# Substitutions in a minibinder against DnaJ

The target is the molecular chaperone DnaJ from Puniceicoccales.

Target sequence: MKKSQIFQTKVDEQPDNSLFRFSLGQALHEEGAASESIPHLQHCADSREDWMLPRILLGKALLQAGRPSEAKPILEKALNLAVEQHHDDPAGELRALIADL

Starting binder sequence: MSEEKRERILELLEELEEVARRMAASRGYSRHEQNVRLIAERIREEVERDEPGEAEERLSDLLLSLEGFLDQRTGFSQALFFFIEAMEEVLRR

Backbone model:
Amino acid sequence: MKKSQIFQTKVDEQPDNSLFRFSLGQALHEEGAASESIPHLQHCADSREDWMLPRILLGKALLQAGRPSEAKPILEKALNLAVEQHHDDPAGELRALIADL
Amino acid sequence: MSEEKRERILELLEELEEVARRMAASRGYSRHEQNVRLIAERIREEVERDEPGEAEERLSDLLLSLEGFLDQRTGFSQALFFFIEAMEEVLRR
Repeated sequence: MKKSQIFQTKVDEQPDNSLFRFSLGQALHEEGAASESIPHLQHCADSREDWMLPRILLGKALLQAGRPSEAKPILEKALNLAVEQHHDDPAGELRALIADL
Repeated sequence: MSEEKRERILELLEELEEVARRMAASRGYSRHEQNVRLIAERIREEVERDEPGEAEERLSDLLLSLEGFLDQRTGFSQALFFFIEAMEEVLRR
């Protein structure tokens, strides 16, 4: 059984569990279905203003879906969080990604 | 859940929180520390909620979320694996 199927079952049982939504979104990215992760990662981002990692994945999913104007502000917020939270490697990655938009 | 089980879980949780602090201080793993810390917060909330009948199932679900981060063979993966196994042993009782 794919990871995404396992976490989809958990999300169906507990739709407001943002940790399960994150795990589902991450699994969908790993399985080459990043665009399907968008509503789940959006839920994660909406649930906590200080949560960097789902914003990175959401922005990347939006870029893969051909929606760069939506991705840009999300990636910029992720960059601000990376800087504030002292995540230097993600900050460097995000700066490079945003520079190409 | 029994008071003994609750106390054991809280002891294990301090070990998980220390793992998260070490992740935050390490290059390359700091991006994951927030998720581990959020899982720890949820576990603490569930233990302190004191609602019979569902706490152990919800704790098992949170352990499943933590297992999703065991994708590398590192010292942090081993510490997380140890925490999960110890928690599962406590919950089996």

All structures and binding outcomes described here are computed predictions, not measurements.

## E to F at position 33 and L to F at position 62

In the starting binder, which serves as the first template, E33 grazes target H87 and L62 grazes target L19. Replacing both with F may render the binder far less potent at binding the target. No reliable complex is predicted. The added bulk may be responsible, but neither substitution is isolated.

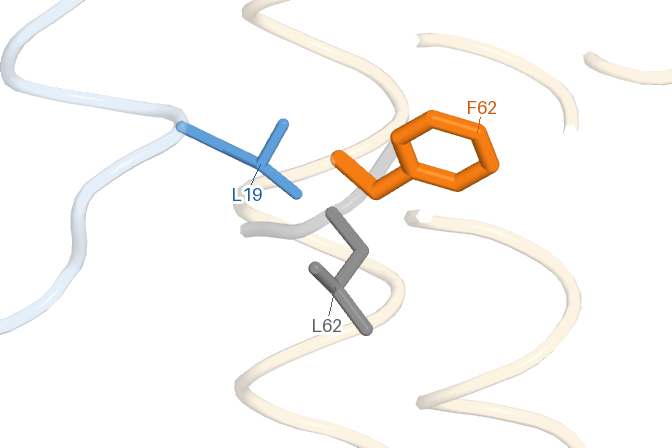
L to F at position 62 is overlaid on the template's pose near target L19, with the old side chain gray, the new one orange and target residues blue. Dashes in these pictures mark polar contacts in a single prediction; the text follows the consensus of the predictions, so the two can differ.

## L to V at position 38

Binder L38, in helix 2, rests against target R48 and W51. Benchmarked against the template, the V38 variant ranks far lower for predicted binding. It finds no dependable binding mode, perhaps because the shorter, beta-branched valine cannot fill the space that leucine occupies.

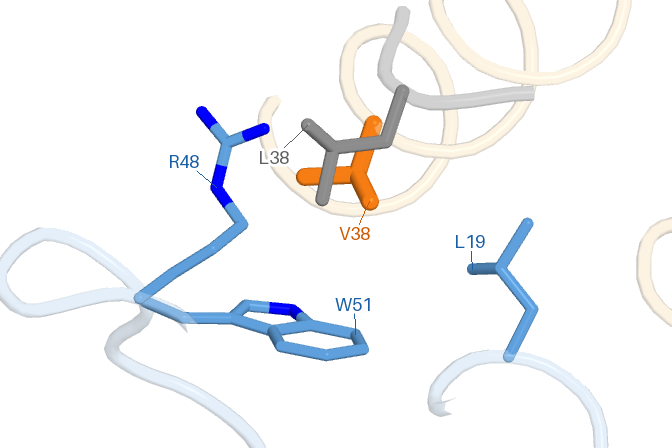
L to V at position 38 is shown with target L19, R48 and W51.

## R to I at position 27 and L to D at position 38

Binder R27, in helix 1, only brushes target D89, while L38 lies against target R48 and W51. The likely effect of the pair is that binding gets much weaker. The binder's placement becomes uncertain, plausibly because a carboxylate replaces a nonpolar contact at position 38.

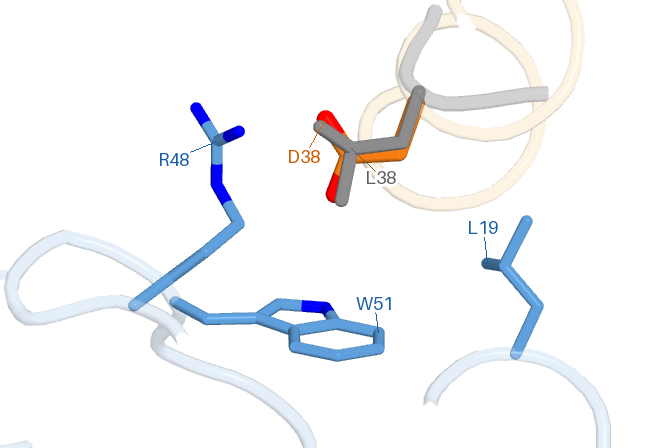
L to D at position 38 is overlaid on the template's pose beside target L19, R48 and W51.

## N to S at position 35

Binder N35, in helix 2, packs against target W51 and hydrogen-bonds to it. Seemingly, the S35 variant's predicted affinity is about the same as the template's. S35 keeps the hydrogen bond and meets target F22, which suggests that another small polar residue can serve here. The substitution is not carried forward.

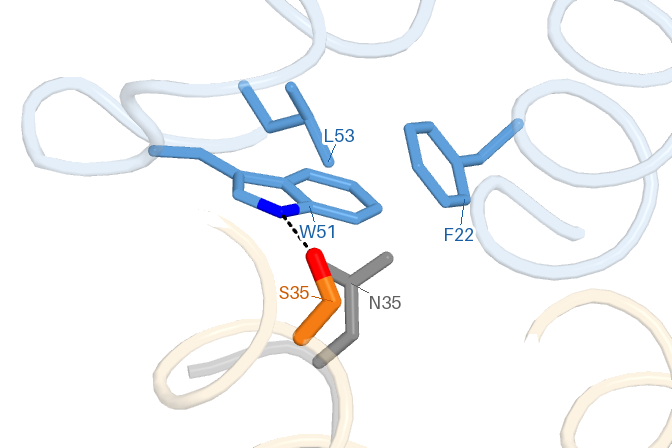
N to S at position 35 is shown with target F22, W51 and L53.

## L to F at position 62 and L to E at position 64

In binder helix 3, L62 lightly contacts target L19, and L64 sits against target F7 and K10. These substitutions may render the binder far less potent in predicted binding. No convincing complex emerges. Charge beside target F7 is a possible cause, although F62 may also contribute.

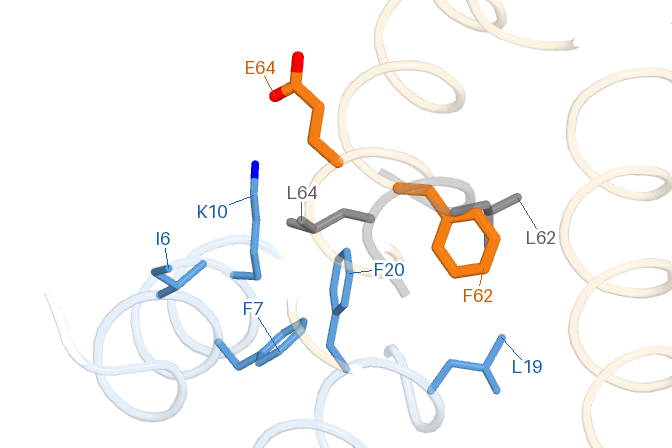
L to E at position 64 and L to F at position 62 are overlaid on the template's pose near target F7, K10, L19 and F20.

## R to E at position 42

Binder R42, in helix 2, makes marginal contact with target S18 and L19. Benchmarked against the template, the E42 variant ranks higher for predicted binding. E42 settles against target L19, so the shorter, acidic side chain may fit this spot better. The variant becomes the template.

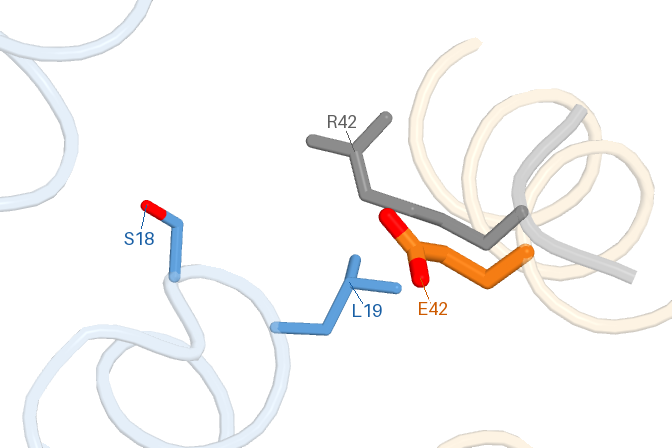
R to E at position 42 is shown with target S18 and L19.

## R to I at position 31 and L to P at position 38

Binder R31 contacts target P90 and forms a salt bridge with target E93, while binder L38 covers target R48 and W51. The likely effect of the two substitutions is that binding gets much weaker. The model cannot place the binder reliably. Proline in the middle of helix 2 may distort it, though that effect is not isolated.

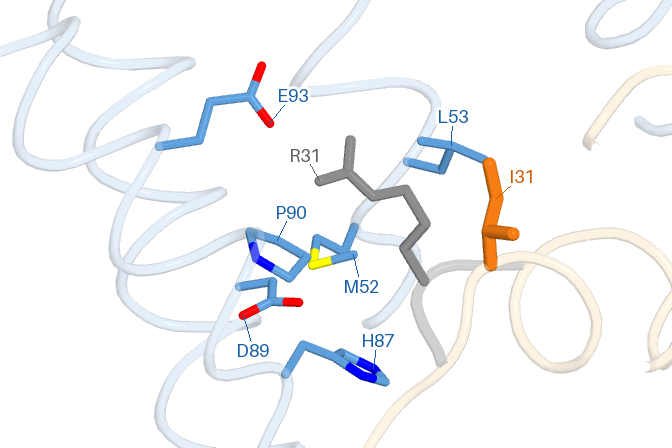
R to I at position 31 is overlaid on the template's pose near target H87, P90 and E93.

## L to D at position 38

Here binder L38, the partner of target R48 and W51, changes alone. The D38 variant's predicted affinity appears far lower than the template's. No trustworthy binding mode remains, so this substitution suffices to disrupt the modelled interface, probably because a short, charged group cannot replace leucine against the tryptophan ring.

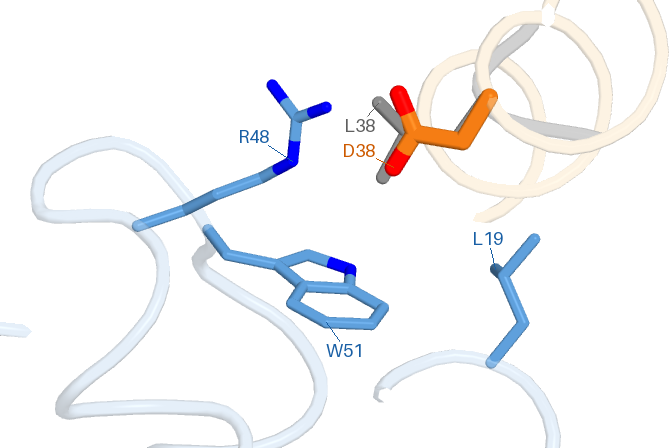
L to D at position 38 is superimposed on the template's pose with target L19, R48 and W51.

## S to A at position 65 and G to D at position 68

In binder helix 3, S65 skims target F7, L19, F20 and S23, and G68 skims target Q26. Together, the substitutions may render the binder more potent in predicted binding. A65 makes only light contacts, whereas D68 forms a salt bridge with target K3, which binder D71 gives up, and a hydrogen bond to target S23. Binder E42 also gains a hydrogen bond to target N17, and binder L62 packs against target F20. These contacts and alanine's preference for helices may all help. The variant becomes the template.

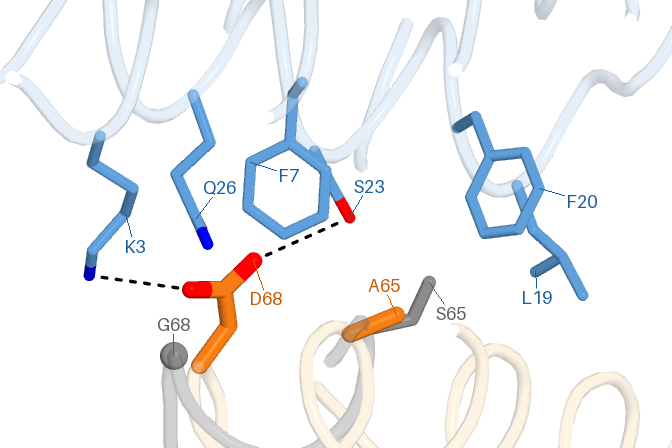
S to A at position 65 and G to D at position 68 are shown with target K3, F7, F20, S23 and Q26.

## E to L at position 33

Binder E33, in helix 2, has only a glancing contact with target H87. Benchmarked against the template, the L33 variant ranks far lower for predicted binding. No reliable complex is found, a result that the slight original contact does not explain.

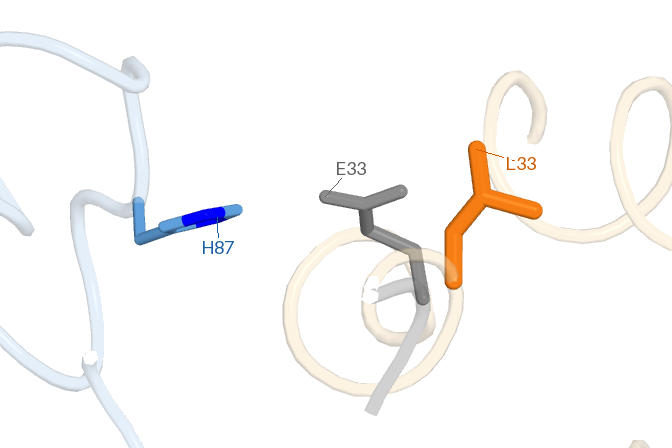
E to L at position 33 is shown with target H87.

## R to P at position 31, R to K at 58, L to V at 59 and R to N at 73

Binder R31 engages target P90 and E93, binder R58 grazes target Q14, and binder L59 and R73 have no consistent target contact. The likely effect of the four substitutions is that binding gets stronger. P31 keeps the contact with target P90 but loses the salt bridge, and the other three add no contacts. Proline is often tolerated at the start of a helix, as here, but the contacts do not explain the gain. All four enter the template.

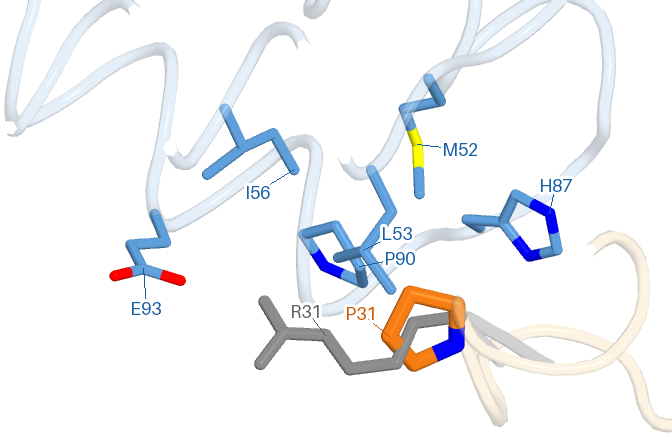
R to P at position 31 is shown with target M52, L53, H87, P90 and E93.

## L to I at position 62

Binder L62 now rests on target F20. Seemingly, the I62 variant's predicted affinity is lower than the template's. I62 hardly reaches F20, and binder D61 also loses its packing against that ring. Beta-branching probably loosens this patch, and gains elsewhere, including a salt bridge from binder E41 to target R48, do not compensate.

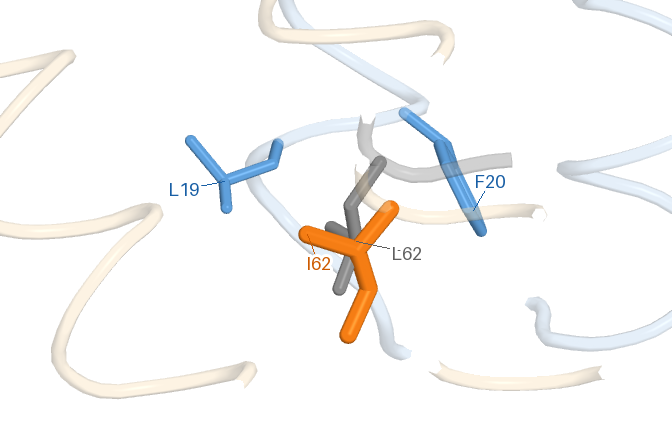
L to I at position 62 is shown with target L19 and F20.

## R to Q at position 27, Q to V at 34, N to D at 35 and L to I at 38

Binder R27 has no lasting target contact. Binder Q34, N35 and L38 all pack against target W51, with hydrogen bonds from Q34 to target D50 and from N35 to W51. The set may render the binder far less potent in predicted binding. Its position on the target becomes uncertain, plausibly because three partners of W51 change at once.

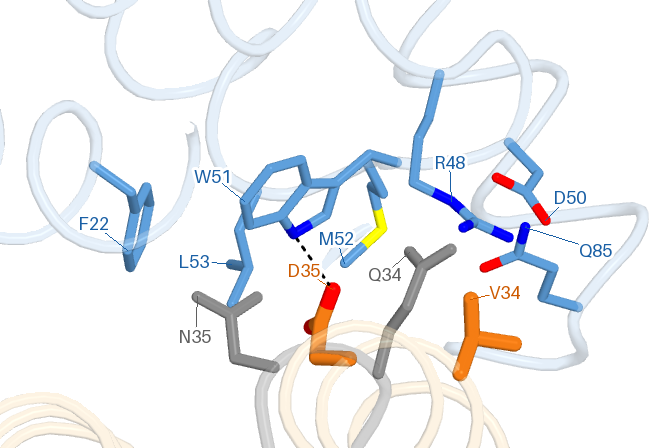
Q to V at position 34 and N to D at position 35 are shown with target F22, R48, D50 and W51.

## G to V at position 28, K to R at 58, L to V at 62 and D to L at 68

Binder G28, in a loop, brushes target H86, D88 and D89, and binder K58 brushes target Q14. Binder L62 lies on target F20, while binder D68 bonds to target K3 and S23. Benchmarked against the template, the variant ranks far lower for predicted binding. V28 and R58 stay peripheral, V62 scarcely meets target F20, and L68 trades polar bonds for packing against target K3, F7 and S23. The losses at positions 62 and 68 are plausible causes.

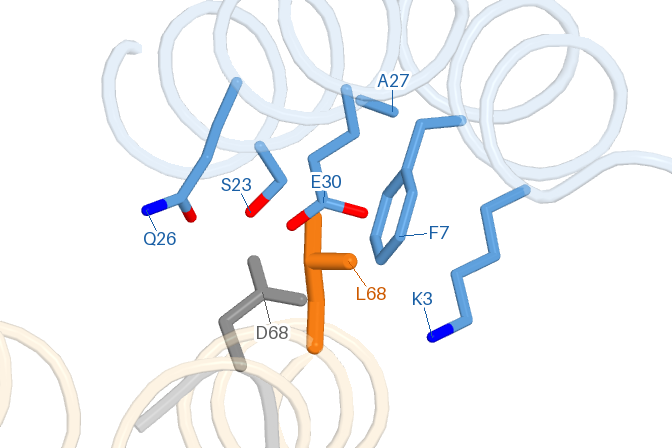
D to L at position 68 is shown with target K3, F7, S23 and Q26.

## E to L at position 33 and I to H at position 39

In binder helix 2, E33 grazes target H87 and I39 leans on target L19. The likely effect of the pair is that binding gets stronger. L33 has no consistent target contact, and H39 still meets L19. Binder P31 shifts from target P90 to target M52 and H87, and binder A65 gains target F20, suggesting a better-seated binder. L33 fares poorly alone in an earlier template, so its effect seems to depend on context, whether H39 or the intervening substitutions. Both are carried forward.

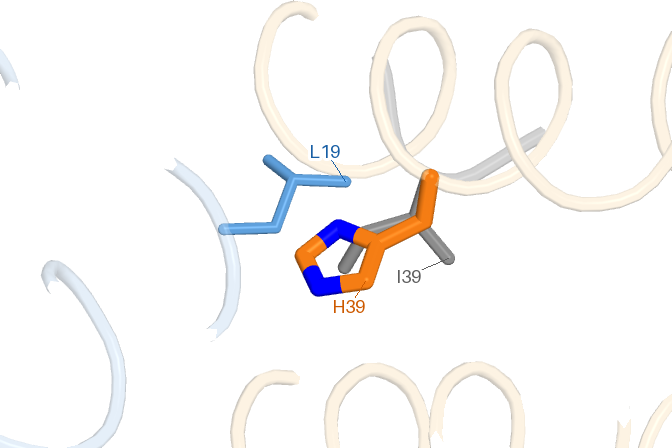
I to H at position 39 is shown with target L19.

## D to L at position 61 and L to Y at position 62

Binder D61 forms a salt bridge with target K10, packs against target K10 and F20, and lies near the like-charged target E13. Binder L62 also contacts F20. The variant's predicted affinity appears far lower than the template's. L61 keeps the packing but loses the salt bridge. Y62 contacts target L19 and F20 and hydrogen-bonds to target N17, which binder E42 releases, while binder L64 loses target F7. The missing charge pair and the bulkier ring may both contribute.

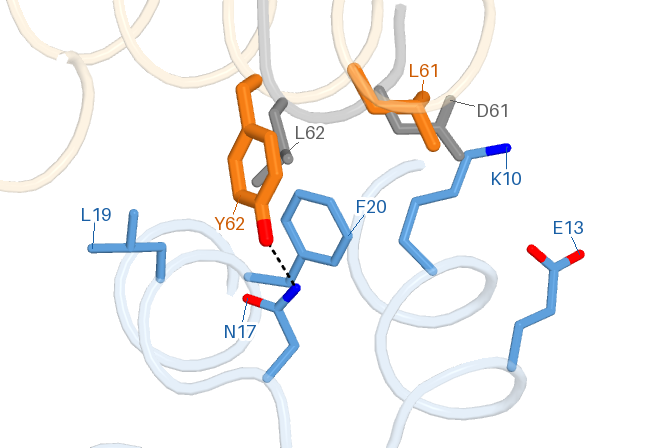
D to L at position 61 and L to Y at position 62 are shown with target K10, E13, N17, L19 and F20.

## The resulting design

The best design has this sequence: MSEEKRERILELLEELEEVARRMAASRGYSPHLQNVRLHAEEIREEVERDEPGEAEEKVSDLLLALEDFLDQNTGFSQALFFFIEAMEEVLRR

It carries P31, L33, H39, E42, K58, V59, A65, D68 and N73. It ranks far above the starting binder for predicted binding, with a confidently modelled interface formed by helices 2 and 3.

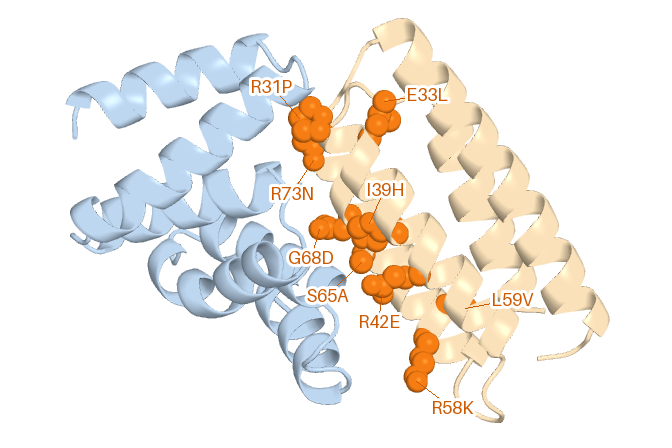
The final complex shows the target in pale blue and the binder in pale orange, with side chains that differ from the start as orange spheres.

On binder helix 2, the predictions favor a cluster around target W51: glutamine at 34, which also bonds to target D50, a small hydrogen-bonding residue such as N or S at 35, and leucine at 38. Binder H39 and E42 cover target L19, with E42 also bonding to target N17. At the helix's start, P31 rests on target M52, L53 and H87.

On binder helix 3, they favor nonpolar residues against the target's phenylalanines: L62 and A65 on F20, L64 on F7, and F69 on F22. Acidic D61 and D68 flank this patch and pair with target K10 and K3, while binder Q72 hydrogen-bonds to target E30.

The predictions most clearly disfavor V or D at binder position 38 and, less severely, I at 62. Aromatic residues at 62, charge at 64, proline in the middle of helix 2 and loss of the acids at 61 or 68 also look unfavorable, although that evidence comes only from combined substitutions.